# Mutating an antibody Fv against beta-2-microglobulin

The surface this antibody covers is a stretch of beta strands and neighbouring loops on beta-2-microglobulin from Rostroraja eglanteria. It mixes aromatic and aliphatic side chains with lysines and glutamates.

Target sequence: SPPQVVVYTYKPVVHGEKNTLLCHAKEFNPPNVELQLFEDGNVFSQANQTDLSFESNWKFKLTKFIELIPREDVEYSCHVMYMGKTSIYKLESF

Starting Fv: VH: EVTLKESGPALVKPTQTLTLTCTFSGFSLSTIGEAVGWIRQPPGKALEWLANIYSDDDKYYNPSLKNRLTISKDTSKNQVVLTMTNMDPVDTATYYCARIQFRAFDVWGQGTMVTVSS VL: DIQMTQSPSSLSASVGDRVTITCLASEDIYRVLAWYQQKPGKAPKLLIYAASMLESGVPSRFSGSGSGTDYTLTISSLQPEDFATYYCQQGRNYPWTFGGGTKVEIK

Structure prediction before any mutation:
């Protein structure tokens, strides 16, 4: 089953103020997934990731995150590679 | 296991300052992305958000309470403290602290009832 | 401030019924919405976050949907333990705000 994904920031965005961008994936099995955070077309190569965790319903969850100062003139997204497919989830809330 | 517990006086007189302490375990406010909030509920009424504090010491307050609120943390004791000045009988409520994840309150304390009366 | 209008304020239902609760935001909240269950004398319990993400340990009969300003909590087959008051909450902007609650009672 493919992951359910949400992309958001920890705090409501205030321009010029530090925040954390997250991509949270859950309810997937098998556990082989790759999450990448992007600013427009550029990957955040230094993003942090939680350990893969296993929920009691035999499904996995994983979160990729990075501290940043959000920019108004760019688009943030999470690219999710799973079972040979790439899905793109955009940050929709500023 | 994540747990939170509120402590403080059950009875406060009008005009006094209320101090509530949230003691938690199972997470640390030294960890990036962790946060704790306070919510109250007057008897028989809806929930009202009061304040949030983040691990980086950012703080946010309900503006309807006109600078009556102060929130702080003691990371070494796993505690968050809420102070509310100039208490009034309308402030009678159950006060909850809760952990914040995904801009929601995922684990709540049991709540502490605070009555404001003469 | 973002106002959350929750409807209905109360409803009566039987075990096995499909129950739908609606939350209307005064402006787009971009799916930054949570649903809570509260039983008398108890703290609220998180059911749904991010509009549709089920919290760990919550039964699958609970589901959330919606976007923009309109959000829905659905209980597909009501159980005896589901009689409670339900609240929505937006986390899009400060101040964070809750709906007025929906009390689900036994018919």
């Amino acid at each position: 089953s493919p992951p359910q994904v949400v992309v958001y920031t920890y705090k409501p965005v205030v321009h010029g103020e530090k925040n954390t961008l997250l991509c949270h994936a859950k309810e997937f099995n098998p556990p082989n997934v790759e999450l990448q955070l992007f600013e427009d077309g550029n990957v955040f190569s230094q993003a942090n990731q939680t350990d893969l965790s296993f929920e009691s319903n035999w499904k996995f969850k994983l979160t990729k995150f990075i501290e940043l100062i959000p920019r108004e003139d760019v688009e943030y997204s999470c690219h999710v590679m799973y079972m040979g497919k790439t899905s793109i989830y955009k940050l929709e809330s500023f | 296991e994540v747990t939170l517990k509120e402590s403080g006086p059950a009875l406060v007189k009008p005009t006094q300052t209320l101090t509530l302490t949230c003691t938690f375990s199972g997470f640390s406010l030294s960890t990036i992305g962790e946060a704790v909030g306070w919510i109250r509920q007057p008897p028989g009424k809806a929930l009202e958000w009061l304040a949030n504090i983040y691990s980086d010491d950012d703080k946010y307050y309900n503006p309807s309470l006109k600078n009556r609120l102060t929130i702080s943390k003691d990371t070494s004791k796993n505690q968050v403290v809420l102070t509310m000045t100039n208490m009034d009988p309308v402030d009678t409520a159950t006060y909850y602290c809760a952990r914040i994840q995904f801009r929601a309150f995922d684990v709540w304390g049991q709540g502490t009832m605070v009555t404001v009366s003469s | 401030d973002i106002q959350m209008t929750q409807s209905p304020s109360s409803l009566s239902a039987s075990v096995g019924d499909r129950v739908t609760i609606t939350c209307l935001a005064s402006e787009d909240i971009y799916r930054v919405l949570a649903w809570y269950q509260q039983k008398p004398g108890k703290a609220p319990k998180l059911l749904i976050y991010a509009a549709s993400m089920l919290e760990s340990g919550v039964p699958s009969r609970f589901s959330g949907s919606g976007s923009g300003t309109d959000y829905t909590l659905t209980i597909s087959s009501l159980q005896p333990e589901d009689f409670a008051t339900y609240y929505c909450q937006q986390g899009r902007n400060y101040p964070w705000t809750f709906g007025g609650g929906t009390k689900v009672e036994i018919k």

All structures and binding effects described here come from computation, and none has been measured. Residues are numbered sequentially along each chain, not by an antibody scheme. Each variant is built on and compared with the working design, meaning the best one so far.

## Light-chain M53N

Light-chain M53, in CDR-L2, lies against target Q4 and K26. With asparagine here the modelled interaction gets weaker, so methionine stays. N53 touches target V6 instead, and light-chain S56 loses its hydrogen bond to target E55. The shorter, polar side chain may cover this patch less well.

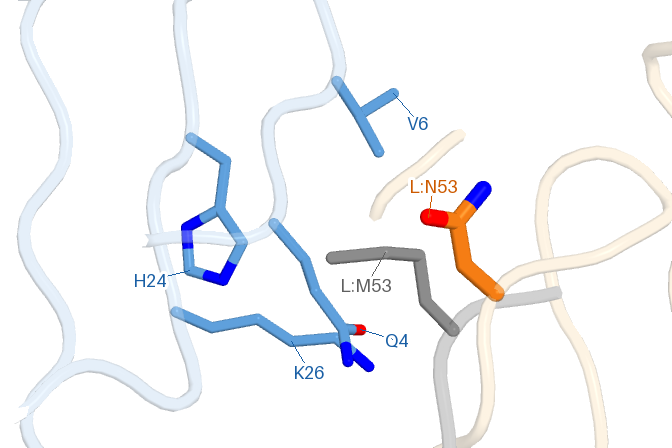
Light-chain M53N with target Q4, V6, H24 and K26; the old side chain is gray, the new one orange and the target residues blue. Throughout, dashed lines are the polar contacts of just the one model drawn; only those that persist from model to model count as bonds in the text.

## Heavy-chain F102Y with light-chain G91Q and N93G

Heavy-chain F102, in CDR-H3, rests on target Y8 and H24, while both light-chain residues, in CDR-L3, graze target P12. This variant is a better predicted binder and becomes the working design.

Y102 keeps the ring contacts, reaches target V6 and hydrogen-bonds to target K26, though a backbone bond to Y8 disappears. The added hydroxyl plausibly helps, but its effect cannot be separated from those of the light-chain mutations.

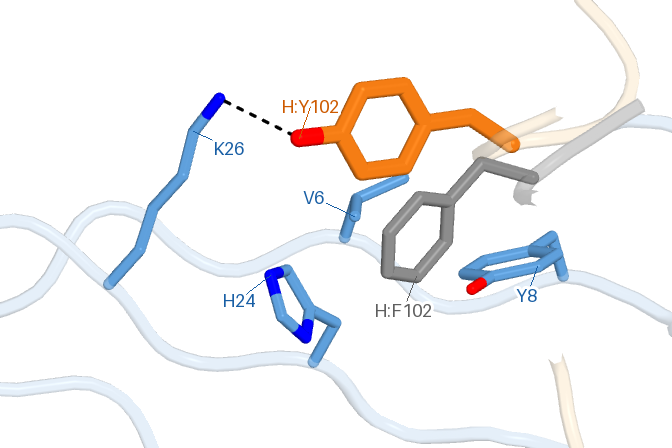
Heavy-chain F102Y with target V6, Y8, H24 and K26.

## Heavy-chain Y54F and Q101L with light-chain E55Y

Heavy-chain Y54, in CDR-H2, contacts target Y10 and K11, and heavy-chain Q101 skims target Y8. Light-chain E55 forms a salt bridge with target K26. Predicted binding is about the same, and the mutations are not kept. F54 preserves both contacts, suggesting that the ring does the packing, while the salt bridge vanishes without an evident net cost.

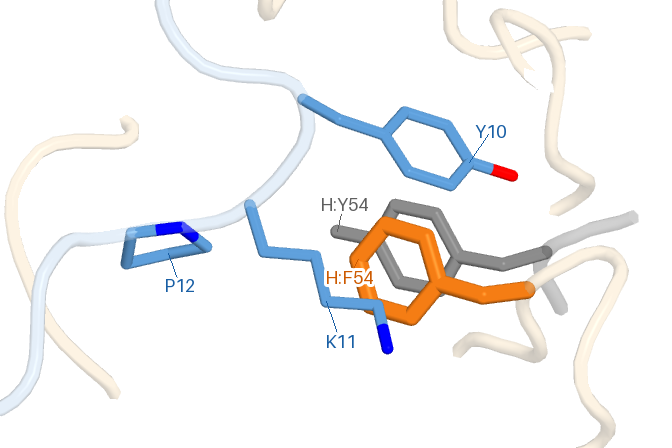
Heavy-chain Y54F with target Y10, K11 and P12.

## Light-chain R31S, R92M and Y94M

Light-chain R31 brushes target E92 and S93, light-chain R92 brushes target P12, V13 and F94, and light-chain Y94 sits against that same proline. The variant underperforms badly in silico and is dropped.

M92 contacts target F94 and M94 still meets P12, so the contacts explain little. Removing two positive charges near the target's acidic C-terminal end could contribute, as could losing a ring against proline.

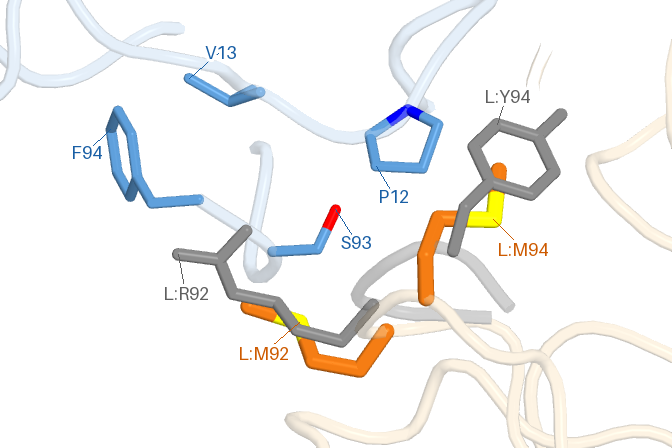
Light-chain R92M and Y94M with target P12, V13, S93 and F94.

## Heavy-chain Y54R and R103L with light-chain R92Y

Heavy-chain Y54 covers target Y10 and K11. Heavy-chain R103, in CDR-H3, touches both, plus target P12 and F94, and hydrogen-bonds to the target backbone. Light-chain R92 makes only glancing contact. The modelled interaction gets far weaker, and nothing is kept.

The Fv cannot be placed reliably, so its new contacts are unknown. Leucine cannot reproduce arginine's side-chain hydrogen bonds, but any of these mutations could be responsible.

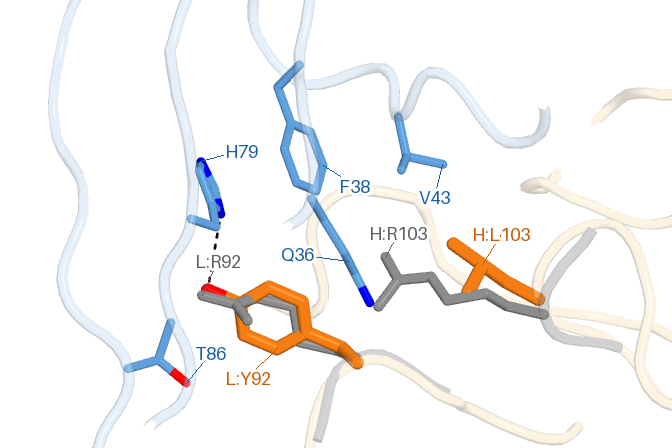
Heavy-chain R103L and light-chain R92Y with target Q36, F38, V43, H79 and T86, the old binder overlaid on the new pose.

## Heavy-chain A35Q

Heavy-chain A35, in CDR-H1, only just reaches target Y10. Glutamine outperforms it in silico and is carried forward. Q35 lies against the Y10 ring, and heavy-chain R103 gains a hydrogen bond to target T9 while giving up some packing. The longer side chain probably fills space that alanine leaves open.

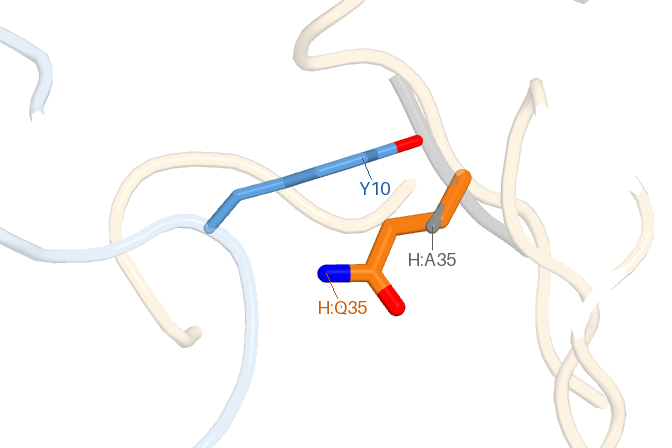
Heavy-chain A35Q with target Y10.

## Light-chain Y30N

Light-chain Y30, in CDR-L1, leans on target S93. Asparagine leaves predicted binding essentially unchanged and is not adopted. N30 still touches S93, so that contact apparently needs no ring.

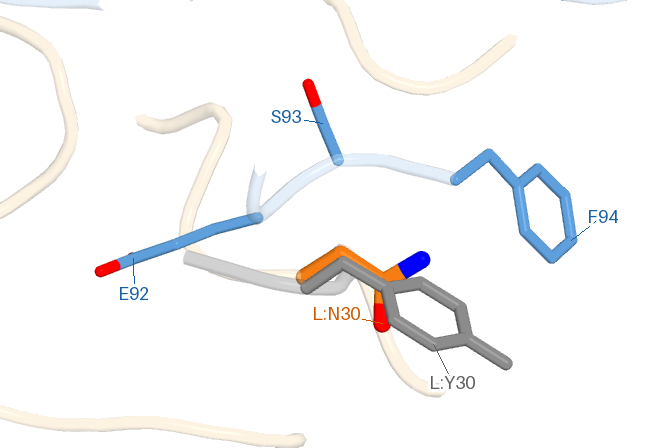
Light-chain Y30N with target E92, S93 and F94.

## Light-chain Y30L

The same tyrosine beside target S93 now becomes leucine. The variant ties with the working design in silico, and tyrosine stays. L30 contacts target S93 and F94, so the position seems to accept both polar and hydrophobic side chains.

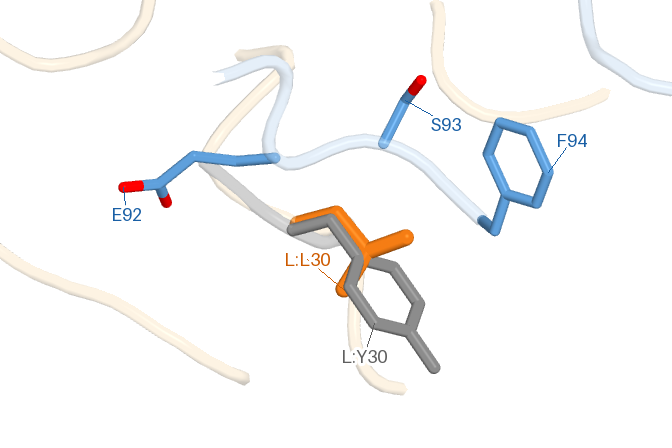
Light-chain Y30L with target E92, S93 and F94.

## Heavy-chain G33F with light-chain S56H and R92F

Heavy-chain G33 grazes target Y10 and L22. Light-chain S56 hydrogen-bonds to target E27, and light-chain R92 to the backbone of target F94. The combination is a poorer predicted binder and is set aside.

F33 spreads over target Y10, T20, L22 and F65, but both light-chain hydrogen bonds go. The added packing may fail to repay those losses, or the ring may disturb CDR-H1.

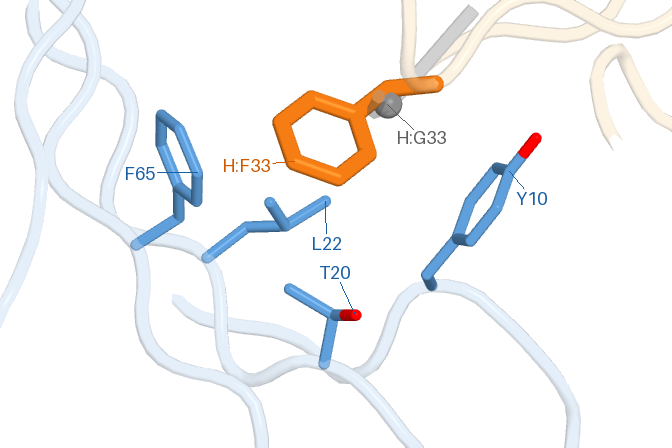
Heavy-chain G33F with target Y10, T20, L22 and F65.

## Heavy-chain Q35S and I100V with light-chain M53N

Heavy-chain Q35 contacts target Y10, heavy-chain I100 has no consistent target partner, and light-chain M53 touches target Q4. The modelled interaction holds level, leaving the working design as it is.

S35 loses Y10, V100 stays out of contact and N53 only skims target V5. New contacts elsewhere, including light-chain V32 against target F94, may compensate. Either way, the earlier penalty for M53N does not show in this combination.

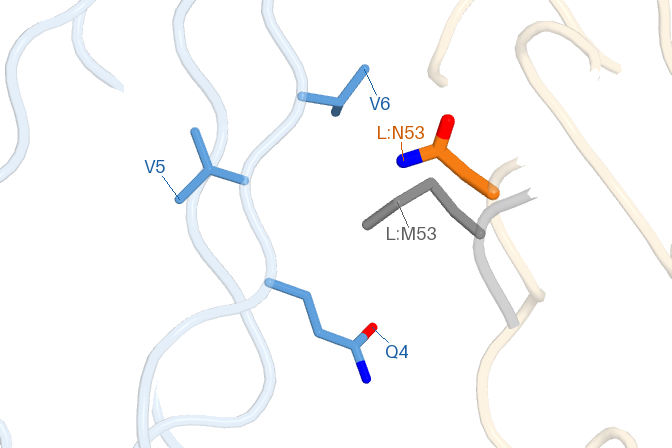
Light-chain M53N with target Q4, V5 and V6.

## Heavy-chain Y54R, R103L and A104P

Heavy-chain Y54 rests on target Y10 and K11, heavy-chain R103 touches target Y8 and hydrogen-bonds to T9, and heavy-chain A104 makes no lasting contact. This is a far poorer predicted binder and is discarded. No dependable binding geometry emerges. Y54R and R103L again appear together in a large loss, though proline could also distort CDR-H3.

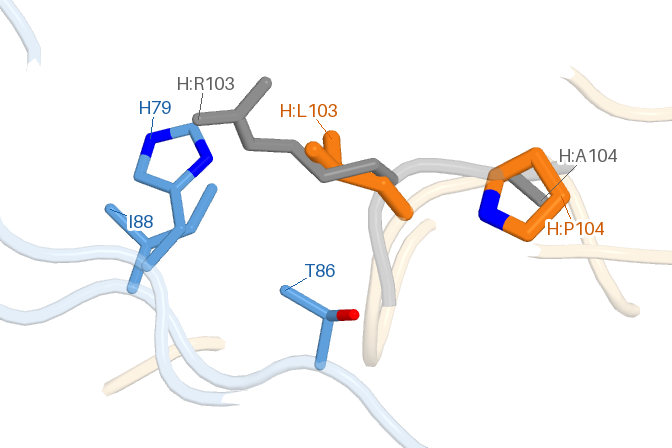
Heavy-chain R103L and A104P with target H79, T86 and I88, the old binder overlaid on the new pose.

## Heavy-chain Y54R and Q101D with light-chain R92Y

Heavy-chain Y54 contacts target Y10 and K11, heavy-chain Q101 brushes target Y8 and H24, and light-chain R92 hydrogen-bonds to target F94. The variant underperforms by a wide margin in silico and is dropped. Its placement is uncertain even with heavy-chain R103 intact, which points toward the recurring Y54R without isolating it.

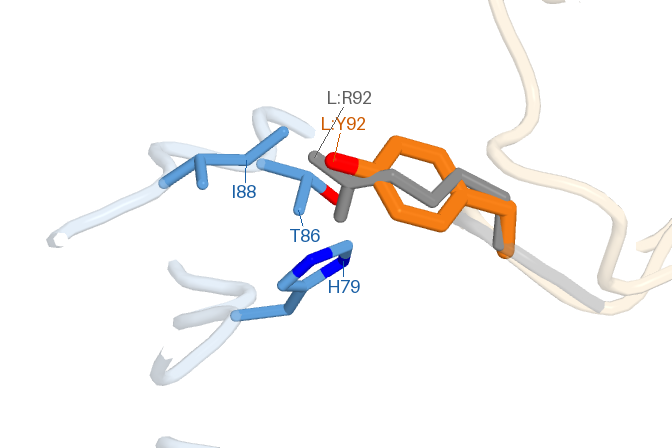
Light-chain R92Y with target H79, T86 and I88, the old binder overlaid on the new pose.

## Heavy-chain G33V

Heavy-chain G33 has marginal contact with target Y10 and L22. Valine makes no appreciable difference to predicted binding, so glycine remains. V33 meets target Y10, T20 and L22, but heavy-chain I32 loses target Y10 and F65. This looks like one residue taking over its neighbour's job.

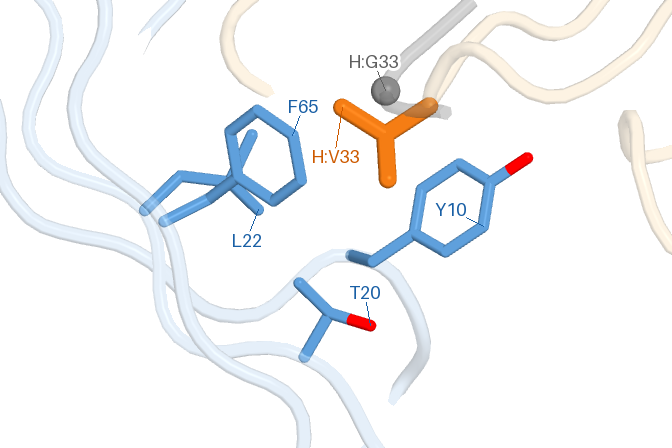
Heavy-chain G33V with target Y10, T20, L22 and F65.

## Heavy-chain Q35A and Y102F with light-chain G93N

These mutations restore starting residues. Heavy-chain Q35 touches target Y10, heavy-chain Y102 contacts target V6, Y8, H24 and K26, and light-chain G93 has no stable contact. The modelled interaction gets much weaker, and the reversions are rejected.

A35 still contacts Y10, N93 grazes target P12, and F102 keeps its packing but loses the K26 hydrogen bond. The replaced residues appear valuable as a group, although these modest contact changes hardly explain so large a drop.

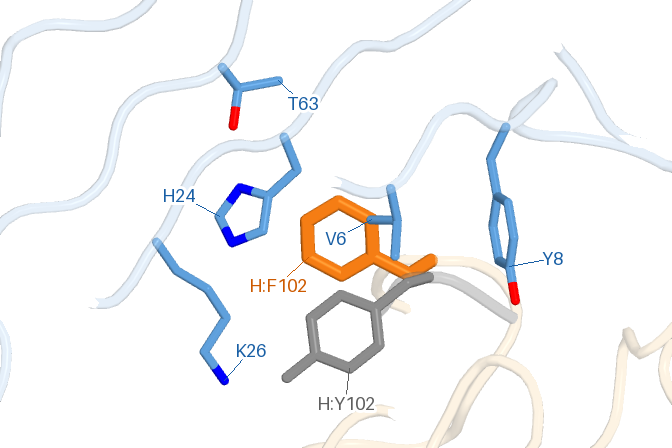
Heavy-chain Y102F with target V6, Y8, H24, K26 and T63.

## Light-chain R92L

Light-chain R92 lies against target F94 and hydrogen-bonds to its backbone. Leucine performs comparably in silico and is not kept. L92 only brushes target P12 and S93, while light-chain S56 gains hydrogen bonds to target K26 and E55. The arginine's contacts therefore seem dispensable in this design.

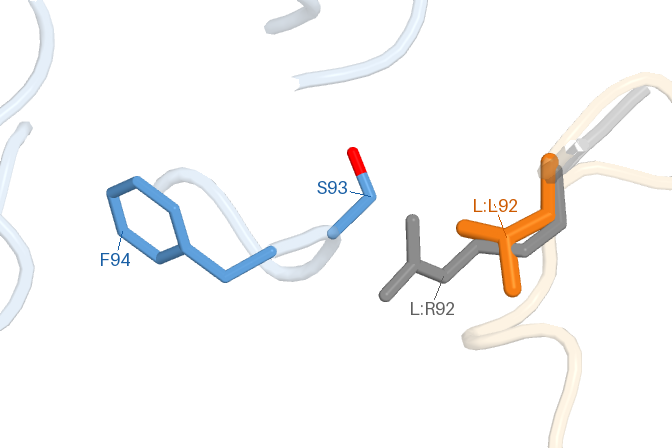
Light-chain R92L with target S93 and F94.

## Heavy-chain E34M

Heavy-chain E34, in CDR-H1, has a backbone hydrogen bond with target Y10. Methionine gives a slightly better predicted binder and joins the working design. The backbone bond persists and light-chain W96 gains contact with target P12, while heavy-chain I32 loses Y10. Removing a charge beside an aromatic patch might help, but the contacts offer no clear reason.

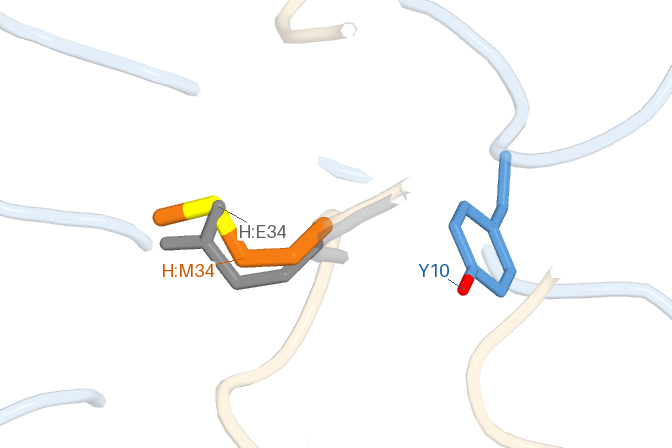
Heavy-chain E34M with target Y10.

## Heavy-chain Y54R

Heavy-chain Y54, lying across target Y10 and K11, now changes to arginine alone. The modelled interaction gets far weaker, so tyrosine stays.

Again the complex has no trustworthy arrangement. Arginine removes the ring and brings positive charge near target K11, probably disrupting a site where heavy-chain D56 and D58 pair with that lysine. This mutation could account for the earlier losses that include it, leaving its companions' effects unresolved.

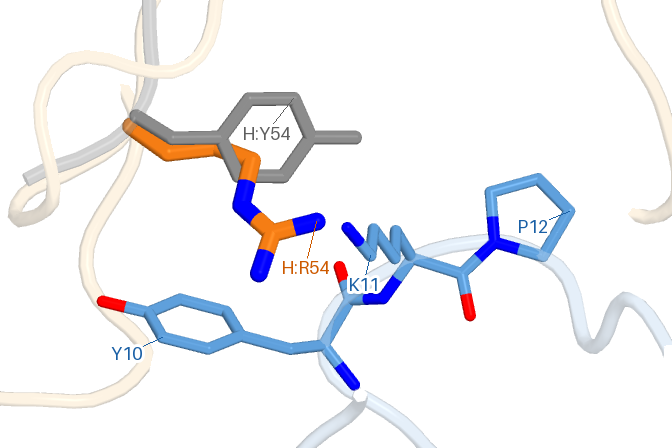
Heavy-chain Y54R with target Y10, K11 and P12.

## Light-chain W96L

Light-chain W96, in CDR-L3, touches target P12. With leucine, predicted binding stays about level, and tryptophan is retained. L96 makes no persistent target contact, suggesting that this part of the proline packing contributes little.

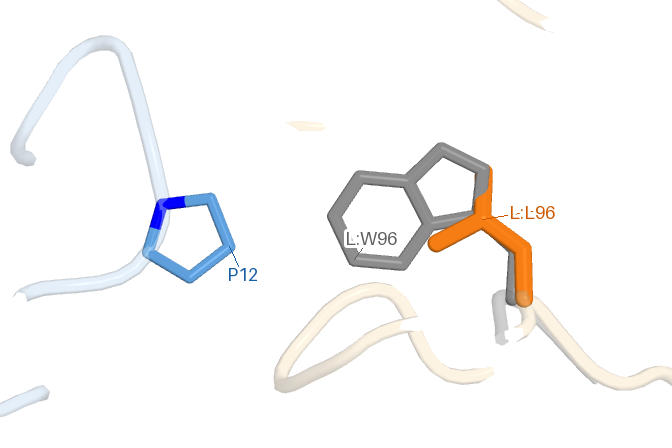
Light-chain W96L with target P12.

## Heavy-chain S55T

Heavy-chain S55, in CDR-H2, hydrogen-bonds to target Y10 through both backbone and side chain. Threonine matches it in silico and is not adopted. T55 keeps both bonds, as its shared hydroxyl would suggest, and the extra methyl group appears to fit.

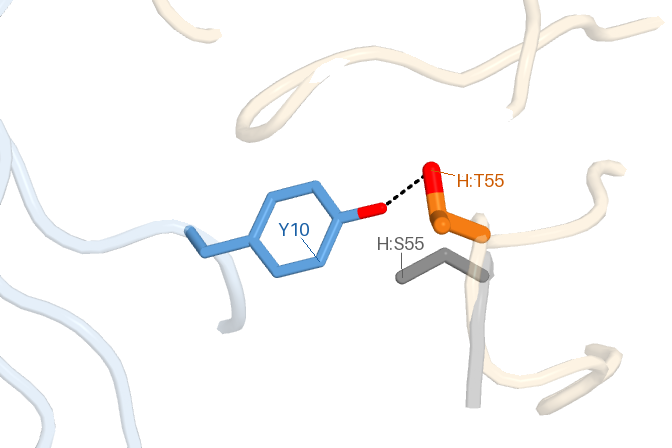
Heavy-chain S55T with target Y10.

## The resulting design

The best design overall carries heavy-chain E34M, A35Q and F102Y with light-chain G91Q and N93G. It is a far better predicted binder than the starting Fv, and its interface is modelled with confidence.

Final Fv: VH: EVTLKESGPALVKPTQTLTLTCTFSGFSLSTIGMQVGWIRQPPGKALEWLANIYSDDDKYYNPSLKNRLTISKDTSKNQVVLTMTNMDPVDTATYYCARIQYRAFDVWGQGTMVTVSS VL: DIQMTQSPSSLSASVGDRVTITCLASEDIYRVLAWYQQKPGKAPKLLIYAASMLESGVPSRFSGSGSGTDYTLTISSLQPEDFATYYCQQQRGYPWTFGGGTKVEIK

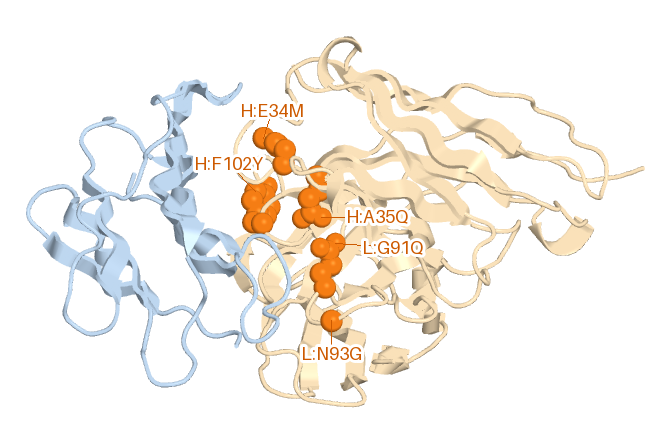
The whole final complex, with the target pale blue, the binder pale orange and side chains that differ from the start as orange spheres.

## What this target wants from a binder

The predictions favor an interface centred on target Y10 and K11. Keep an aromatic ring at heavy-chain 54 and avoid arginine there, the clearest single liability. Around it, glutamine is favored over alanine at heavy-chain 35, methionine has a slight edge over glutamate at 34, and serine or threonine suits 55. Heavy-chain D56 and D58 supply salt bridges to target K11, though neither is tested by mutation.

In CDR-H3, the favored design sets heavy-chain Y102 against target Y8 and H24 and uses heavy-chain R103 to hydrogen-bond to the backbone of target T9 and K11. Neither position is mutated alone, so the case for each is less certain.

The light chain looks more forgiving at positions 30, 92 and 96, where the single mutations tried are neutral in silico. The predictions do argue against replacing light-chain R31, R92 and Y94 together, and against light-chain M53N on its own in the starting Fv. Extra bulk at heavy-chain 33 touches more of the target without a predicted gain, so weigh each new contact against what the neighbouring residues lose.